# Mutating a nanobody against a TfoX C-terminal domain-containing protein

The target is a TfoX C-terminal domain-containing protein from Gimesia.

Target sequence: MAADALQDSIPIEKLRNLGPKSAHWLQQVGIRTCGDLKQTGAVAAYLLVKQQQTRCSLNLLYALQGALTGVHWNQLTEKTRQQLRAEARSE

Starting nanobody, numbered sequentially along the chain: QVQLQESGGGLVQAGGSLRLSCAASGSSISTGVSTWYRQAPGKQREWVATMNINGHAAYASSVEGRFTLSRDNAKNTVYLQMNSLKPEDTAVYYCNLFSGYKSYWGQGTQVTVSS

Backbone model:
């Protein structure tokens, strides 16, 4: 309970994989903490940022998934990356 | 079918207040992300404010401290309270709901702030 509460309240700029630019973009879509990101999900968060930031790349999608699962973005498998890309296009 | 209906726009003097409403049907606002945008003639559409699923709001720097987002889940409606209005706030205001990885847009409501 205490560990989960601290993780959820951690500011988005403190999460691995996320730099100052991506943290700023997430904050502009109302994602300010790890808890906000958990509830939003990586794919939805990426799509929200992309609506406002046309220069946003798929690297943000991978960084968000890695941040949520506790891994560096470059360690996501290609299968996982394909699933994320497919979900981001499922309209 | 998801539909959004904006209302509450109008003509107001500088320093005045308006409250915009965005009523949704066909989808719940409580499971989506609601955003207000605005567009003045001849300009690109500008982000104004966003409310995430947790109810946390973020605002553009030009409106922070003057505009407040809220929602009423029972009425399935998002509100934008606009205080201390300035002529530069004059624009058509659009409500957006992002849900199920899709964006839905209303038709807009005109806000005109006279000096």
């Amino acid at each position: 309970m205490a560990a989960d509460a601290l993780q959820d309240s951690i500011p988005i700029e403190k999460l691995r994989n996320l730099g100052p630019k991506s943290a700023h973009w997430l904050q502009q879509v109302g994602i300010r903490t790890c808890g906000d990101l958990k509830q939003t999900g990586a794919v939805a968060a990426y799509l929200l940022v992309k609506q406002q930031q046309t220069r946003c790349s798929l690297n943000l999608l991978y960084a968000l998934q890695g941040a949520l699962t506790g891994v560096h973005w470059n360690q996501l498998t290609e299968k996982t990356r394909q699933q994320l890309r497919a979900e981001a296009r499922s309209e | 079918q998801v539909q959004l209906q904006e209302s509450g726009g109008g003509l107001v003097q500088a320093g005045g207040s308006l409250r915009l409403s965005c009523a949704a049907s066909g989808s719940s606002i409580s499971t989506g992300v609601s955003t207000w945008y605005r567009q003045a003639p001849g300009k690109q559409r500008e982000w104004v404010a966003t409310m995430n699923i947790n109810g946390h709001a973020a605002y553009a720097s030009s409106v922070e401290g003057r505009f407040t987002l809220s929602r009423d889940n029972a009425k399935n409606t998002v509100y934008l309270q606009m205080n201390s209005l300035k002529p530069e706030d004059t624009a058509v205001y659009y409500c957006n709901l992002f849900s199920g990885y899709k964006s839905y847009w209303g038709q807009g409501t005109q806000v005109t702030v006279s000096s």

All structures and binding outcomes here are computed from models of the complex, not measured.

## CDR2 and the surface around target Asp36

The first mutant makes three changes to the binder's CDR2: Asn54→Tyr, His56→Lys and Ala58→Asn. Asn54 hydrogen-bonds to target Asp36 and Gln39, His56 grazes target Gly30, Arg32 and Asp36, and Ala58 rests on target Gln28. The predicted effect on binding is positive, and this becomes the working design.

The binder shifts its pose. Tyr54 lies against target Gln39, Lys56 forms a salt bridge with target Asp36, and Asn58 packs on target Arg32 while hydrogen-bonding to Asp36 and the Gly30 backbone. Better polar pairing probably helps, though no single mutation can be credited.

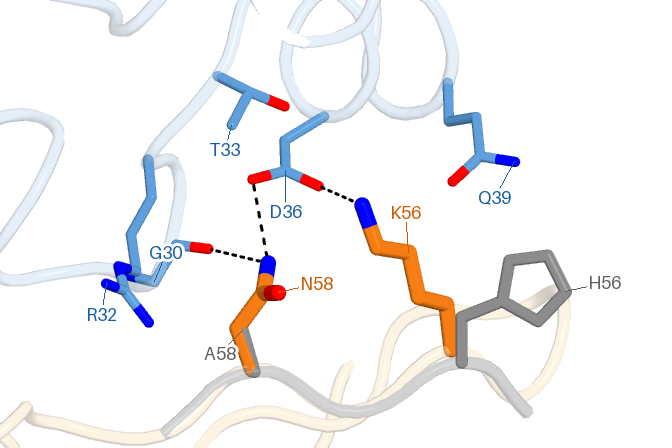
Ala58→Asn and His56→Lys near target Gly30, Arg32, Asp36 and Gln39, with the old binder laid onto the new pose (old side chains gray, new ones orange, target residues blue). Only one of the repeated predictions is pictured each time, with dashes for its possible hydrogen bonds; the text follows the consensus of the predictions, so the two can differ.

The second mutant combines Lys56→Leu, Phe98→Tyr and Ser103→Gly. Lys56 holds the salt bridge, while in CDR3 Phe98 covers target Ala44, Leu47 and Leu48, and Ser103 hydrogen-bonds to target Gln51. This variant is predicted to lose much of its affinity and is dropped. No reliable pose emerges, but leucine cannot pair with a carboxylate, and tyrosine's hydroxyl may suit a nonpolar patch poorly.

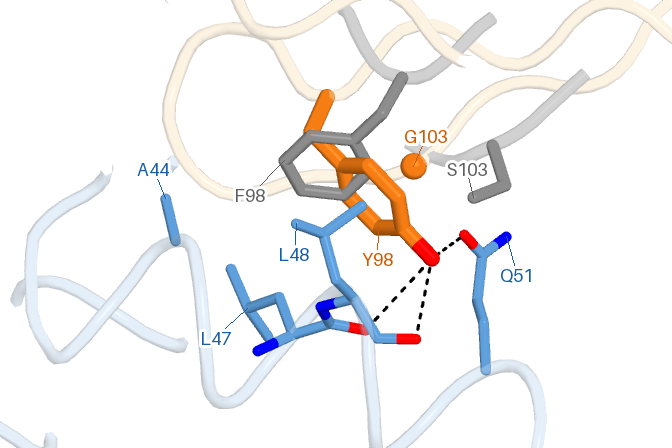
Phe98→Tyr and Ser103→Gly beside target Ala44, Leu47, Leu48 and Gln51.

Next come Tyr54→Arg, Lys56→Arg and Ser103→Asn, replacing the binder's partners for target Gln39, Asp36 and Gln51, respectively. What these do, in the model, is sharply reduce binding, so the working design stands. The pose is again uncertain. Keeping a positive charge at 56 does not rescue the combination, and two nearby arginines may crowd or repel each other.

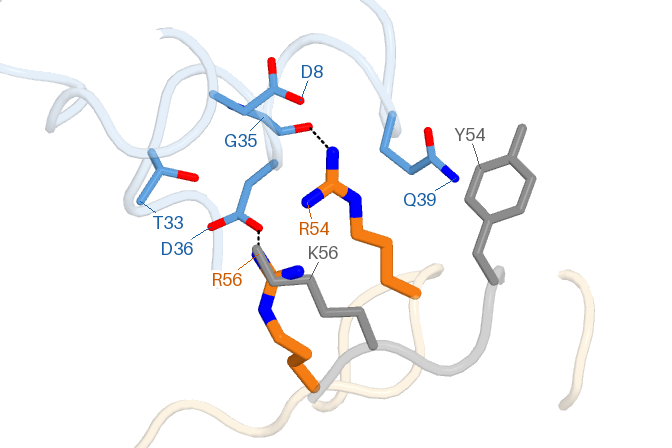
Tyr54→Arg and Lys56→Arg near target Thr33, Gly35, Asp36 and Gln39.

## CDR3, CDR1 and the helix around target Leu48

The fourth mutant carries only Phe98→Leu, replacing the ring that lies on target Ala44, Leu47 and Leu48. The computed effect on binding is favorable, and Leu98 joins the working design.

Leucine covers the same residues, but its neighbors adjust. Binder Val33 regains a contact with target Leu48, Thr50 hydrogen-bonds to the target's Val29 backbone, and Tyr37 switches from target Gln52 to Gln51. Binder Tyr101 loses its hydrogen bond to target Glu87. A smaller hydrophobic side chain probably lets the surfaces settle together more comfortably.

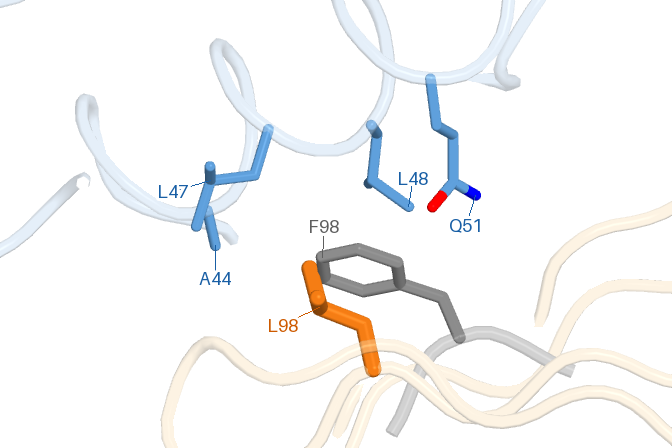
Phe98→Leu beside target Ala44, Leu47, Leu48 and Gln51.

Gly100→Leu changes a binder residue that only brushes target Ser90. The variant is expected to keep about the same affinity and is not adopted. Leucine makes the same glancing contact, apparently finding little to bury itself against, and binder Tyr37 loses its bond to target Gln51.

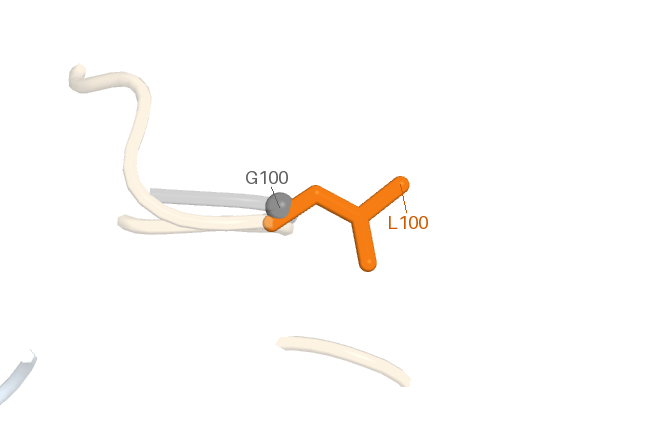
Gly100→Leu, with no target residue close enough to be drawn.

The sixth mutant brings together Gly32→Ala, Tyr54→Leu and Lys102→Arg. Gly32 has no persistent contact, Tyr54 lies on target Gln39, and Lys102 rests on target Glu91. What the trio does is greatly weaken predicted binding, and it is discarded. Ala32 still has no steady partner, Leu54 still meets Gln39, and Arg102 only skims target Ser90 and Glu91. These modest changes do not explain so large a loss.

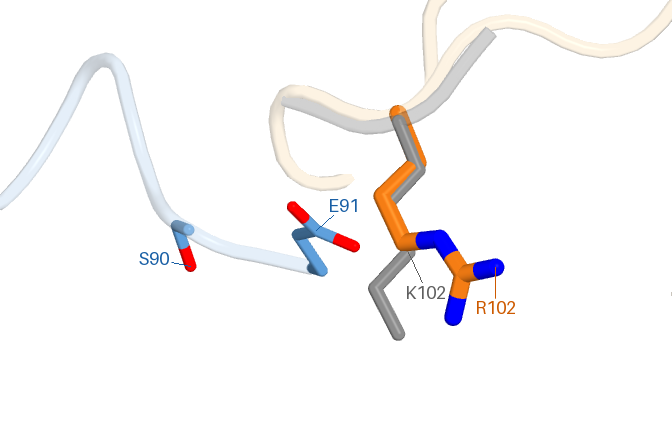
Lys102→Arg beside target Ser90 and Glu91.

The seventh mutant has Val33→Ile, Ala57→Val and Gly100→Asn. Val33, in CDR1, touches target Leu48, Ala57 has no steady partner, and Gly100 brushes target Ser90. The modeled effect on binding is positive, and all three enter the working design.

The new residues keep much the same contacts. Elsewhere, binder Trp105 settles onto target Gln51, while binder Tyr37 loses its bond to Gln51 and Glu64 its salt bridge with target Arg32. Isoleucine may fill the space beside Leu48 better, but the contacts do not settle the cause.

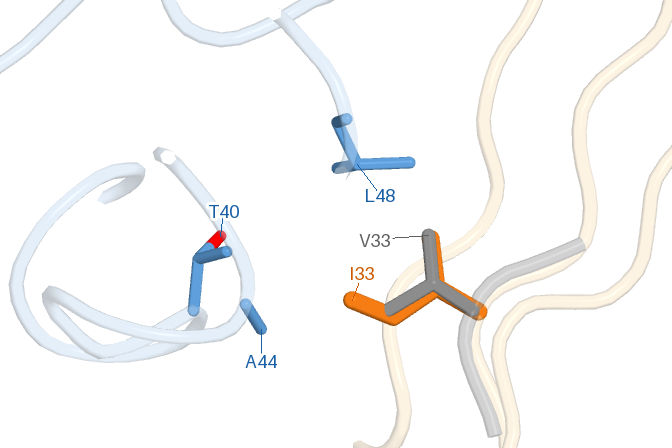
Val33→Ile near target Thr40, Ala44 and Leu48.

## CDR2 and the target's C-terminal end

The eighth mutant combines Ile53→Leu, Tyr54→Phe and Lys102→Arg. Ile53 grazes target Gln39, Tyr54 packs against it, and Lys102 lies along target Ser90 and Glu91. This variant keeps roughly its predicted affinity, so the working design stays.

Leu53 loses touch with the target, Phe54 stays on Gln39, and Arg102 hydrogen-bonds to the Ser90 backbone. The hydroxyl at 54 seems dispensable. Since Arg102 is tolerated here, the sixth mutant's loss more likely came from Ala32 or Leu54.

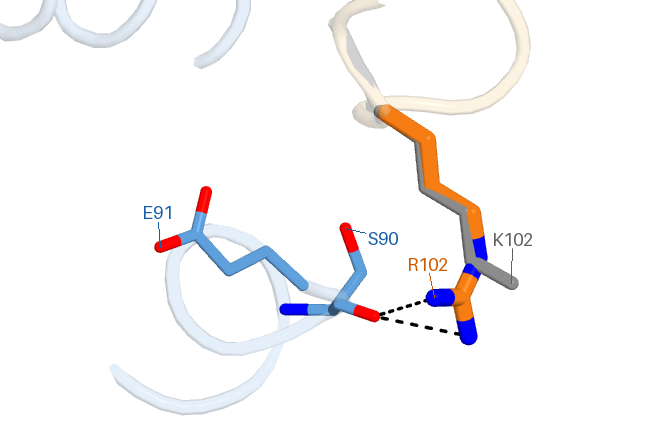
Lys102→Arg with target Ser90 and Glu91.

Asn58→Leu comes next, on its own. Asn58 hydrogen-bonds to target Arg32, Asp36 and the Gly30 backbone, and also packs against Arg32. What this mutation does, according to the prediction, is severely reduce binding, so Asn58 stays.

Leu58 merely rests on Gly30, and binder Thr50 loses its bond to the target's Val29 backbone. Leucine is close to asparagine in size but cannot hydrogen-bond through its side chain, which points to the amide as what this site needs.

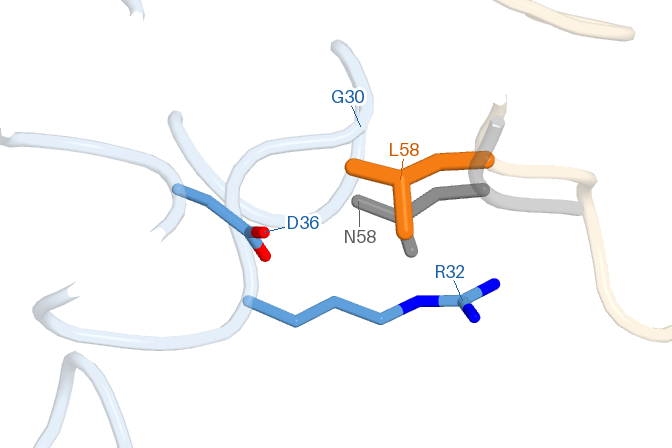
Asn58→Leu among target Gly30, Arg32 and Asp36.

The tenth mutant carries Tyr101→His, Lys102→Asn and Ser103→Tyr. Tyr101 spans target Val43, Ala44, Leu47 and Glu87, Lys102 lies on target Ser90 and Glu91, and Ser103 bonds to target Gln51. The expected effect on binding is negative, and the mutant is set aside.

His101 leaves Ala44, though it and Asn102 gain hydrogen bonds to the backbones of Glu87 and Glu91, respectively. Tyr103 packs on Gln51 instead of bonding, and binder Arg45 loses its bond to that residue's backbone. Bulk at 103 or the lost charge at 102 could be responsible.

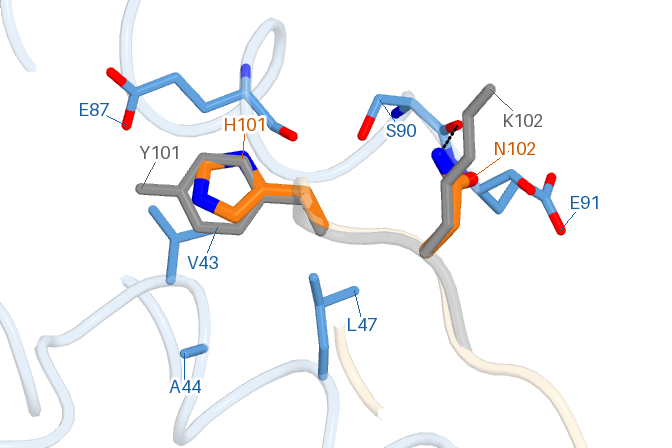
Tyr101→His and Lys102→Asn near target Val43, Leu47, Glu87, Ser90 and Glu91.

## Binder position 50 and the CDR3 contacts

The eleventh mutant has Thr50→Ile, Leu98→Ala and Tyr101→Gln. Thr50 bonds to the target's Val29 backbone, while Leu98 and Tyr101 together cover target Val43, Ala44, Leu47 and Leu48, with Tyr101 also reaching Glu87. The variant suffers a large predicted loss of affinity and is dropped. It has no dependable pose, plausibly because so much hydrophobic cover disappears at once.

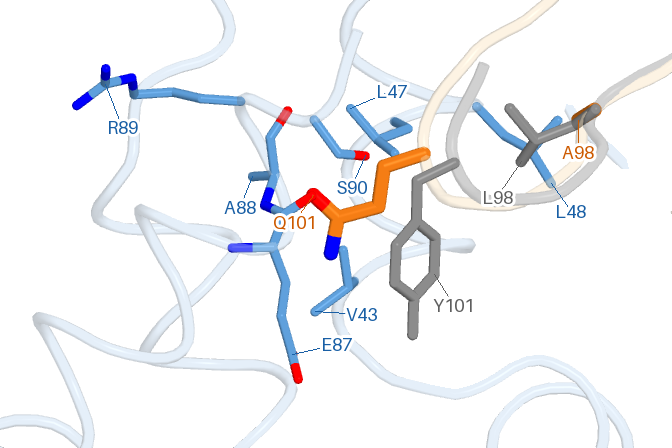
Tyr101→Gln and Leu98→Ala, laid onto the earlier design's pose, near target Val43, Leu47, Leu48 and Glu87.

Thr50→Leu, Asn100→Lys and Ser103→Arg follow, replacing the bond to target Val29, a light touch on target Ser90 and the bond to target Gln51. What they do is cut modeled binding steeply, and none is kept.

The pose shifts. Leu50 just reaches target Leu48, neither Lys100 nor Arg103 finds a steady partner, and binder Asn58 and Lys102 lose hold of target Arg32 and Glu91, respectively. Long, positive side chains on either side of Lys102 may unsettle CDR3.

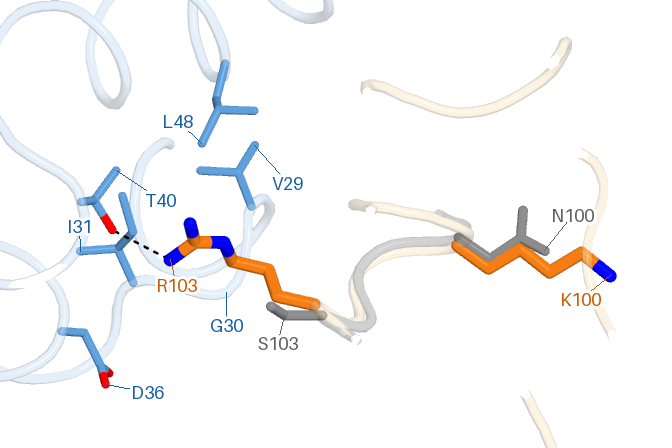
Ser103→Arg and Asn100→Lys, with the old binder laid onto the new pose and target Val29, Gly30, Asp36, Thr40 and Leu48 drawn.

The thirteenth mutant combines Thr50→Leu with Asn100→Tyr and Tyr101→Thr. These alter the same contacts with target Val29 and Ser90, plus Tyr101's spread over target Val43, Ala44, Leu47 and Glu87. The predicted effect on binding is neutral, and the working design is unchanged.

Leu50 grazes target Val29, Gly30 and Leu48, Tyr100 has no lasting contact, and Thr101 holds only Leu47. Neither Thr50's bond nor Tyr101's ring therefore looks essential. That shifts suspicion toward Ala98 in the eleventh mutant and the added charges in the twelfth.

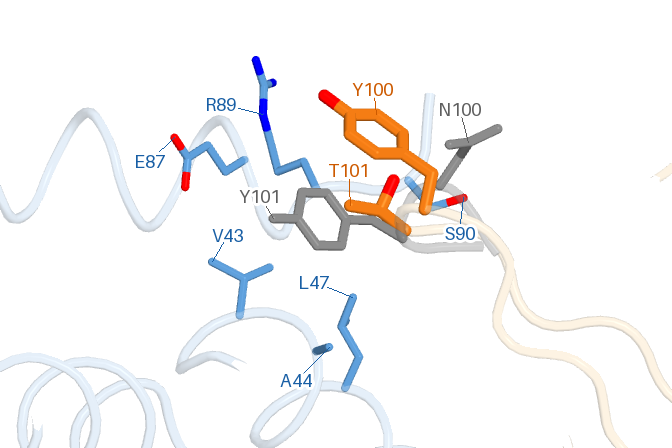
Tyr101→Thr and Asn100→Tyr near target Val43, Ala44, Leu47, Glu87 and Ser90.

Next are Ile33→Thr, Val57→Leu and Leu98→Phe. Ile33 touches target Leu48, Val57 has no steady partner, and Leu98 covers target Ala44, Leu47 and Leu48. This variant loses affinity in the prediction and is not kept.

Thr33 lets go of Leu48, Leu57 remains without a partner, and Phe98 covers the same patch as leucine. Binder Tyr101 regains its bond to target Glu87, but Arg45 loses its bonds to target Gln51 and Gln52. The result fits the earlier preference for Leu98, and the more polar Thr33 may add to the cost.

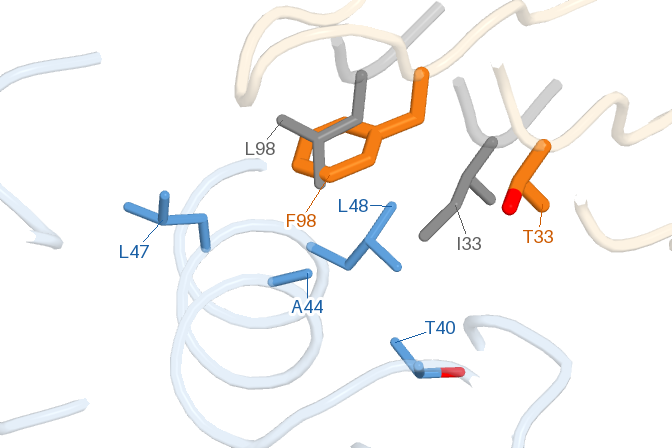
Leu98→Phe and Ile33→Thr beside target Thr40, Ala44, Leu47 and Leu48.

The fifteenth mutant carries Tyr54→His, Leu98→Ser and Asn100→Thr, at residues that respectively pack on target Gln39, cover the Leu48 patch and brush Ser90. What these do is drastically lower expected binding, so the working design stands. No trustworthy pose is found. Position 100 has accepted varied residues, so the likelier culprits are His54 and especially Ser98, which is small and polar for a hydrophobic surface.

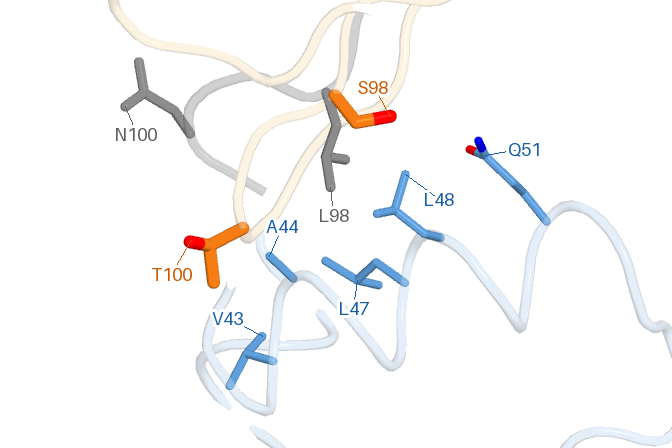
Leu98→Ser and Asn100→Thr, laid onto the earlier design's pose, near target Val43, Ala44, Leu47, Leu48 and Gln51.

## Polar contacts at target Asp36 and Gln51

The sixteenth mutant has Lys56→Leu, Asn58→Trp and Ser103→Glu. Lys56 and Asn58 both engage target Asp36, Asn58 also holds target Gly30 and Arg32, and Ser103 bonds to target Gln51. The computed effect on binding is strongly negative, and the mutant is discarded. The pose is unresolved, but stripping Asp36 of these polar partners is a likely cause.

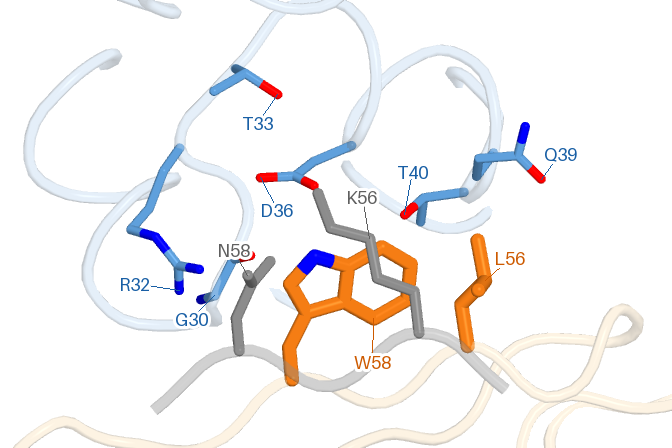
Asn58→Trp and Lys56→Leu near target Gly30, Arg32, Asp36 and Gln39.

Ser103→Gly, on its own, removes the side chain that hydrogen-bonds to target Gln51. The variant is predicted to keep about the same affinity and is not adopted.

Gly103 barely reaches Gln51. Binder Arg45 and Asn58 lose their bonds to target Gln51 and Arg32, respectively, while Trp47 gains contact with Arg32. Serine's bond appears expendable, so the second mutant's loss probably came from Leu56 or Tyr98.

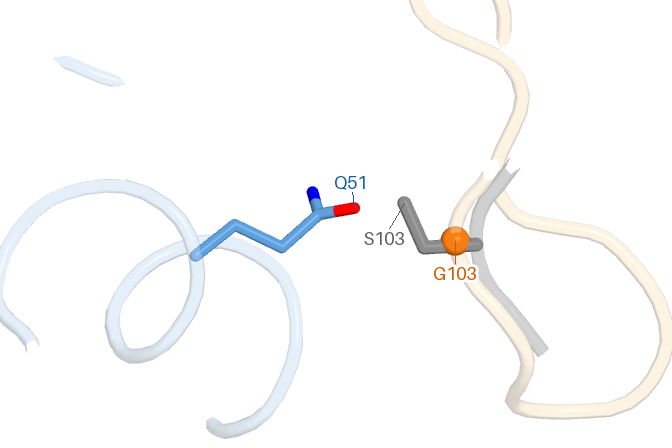
Ser103→Gly beside target Gln51.

## The whole interface

The best design is the seventh mutant, which carries Val33→Ile, Asn54→Tyr, His56→Lys, Ala57→Val, Ala58→Asn, Phe98→Leu and Gly100→Asn. Its interface is modeled with confidence, and it is predicted to bind far better than the starting nanobody.

Final sequence: QVQLQESGGGLVQAGGSLRLSCAASGSSISTGISTWYRQAPGKQREWVATMNIYGKVNYASSVEGRFTLSRDNAKNTVYLQMNSLKPEDTAVYYCNLLSNYKSYWGQGTQVTVSS

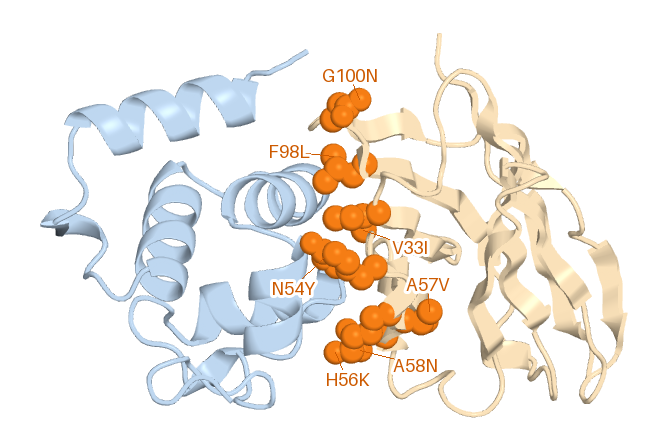
The final complex, with the target pale blue, the binder pale orange and the side chains that differ from the start as orange spheres.

The predictions favor a binder that serves two different surfaces. At target Gly30, Arg32 and Asp36, they favor polar partners: the amide of Asn58 and, on less direct evidence, the positive charge of Lys56. Beside these, Tyr or Phe at binder position 54 suits target Gln39. At target Ala44, Leu47 and Leu48, they favor medium-sized aliphatic side chains, with Leu98 preferred to Phe and probably supported by Ile33.

Binder Tyr101 and Lys102 extend the interface toward the target's C-terminus, and framework residues Tyr37, Arg45, Trp47 and Trp105 add contacts around target Gln28–Gly30, Gln51 and Gln52. Positions 50, 100, 101 and 102 allow some substitution, and 103 accepts either Ser or Gly.

The clearest thing to avoid is a hydrophobic replacement for Asn58. Leucine at 56, small or polar residues at 98, larger residues at 103 and extra positive charge in CDR3 also accompany predicted losses, though each appears only alongside other mutations.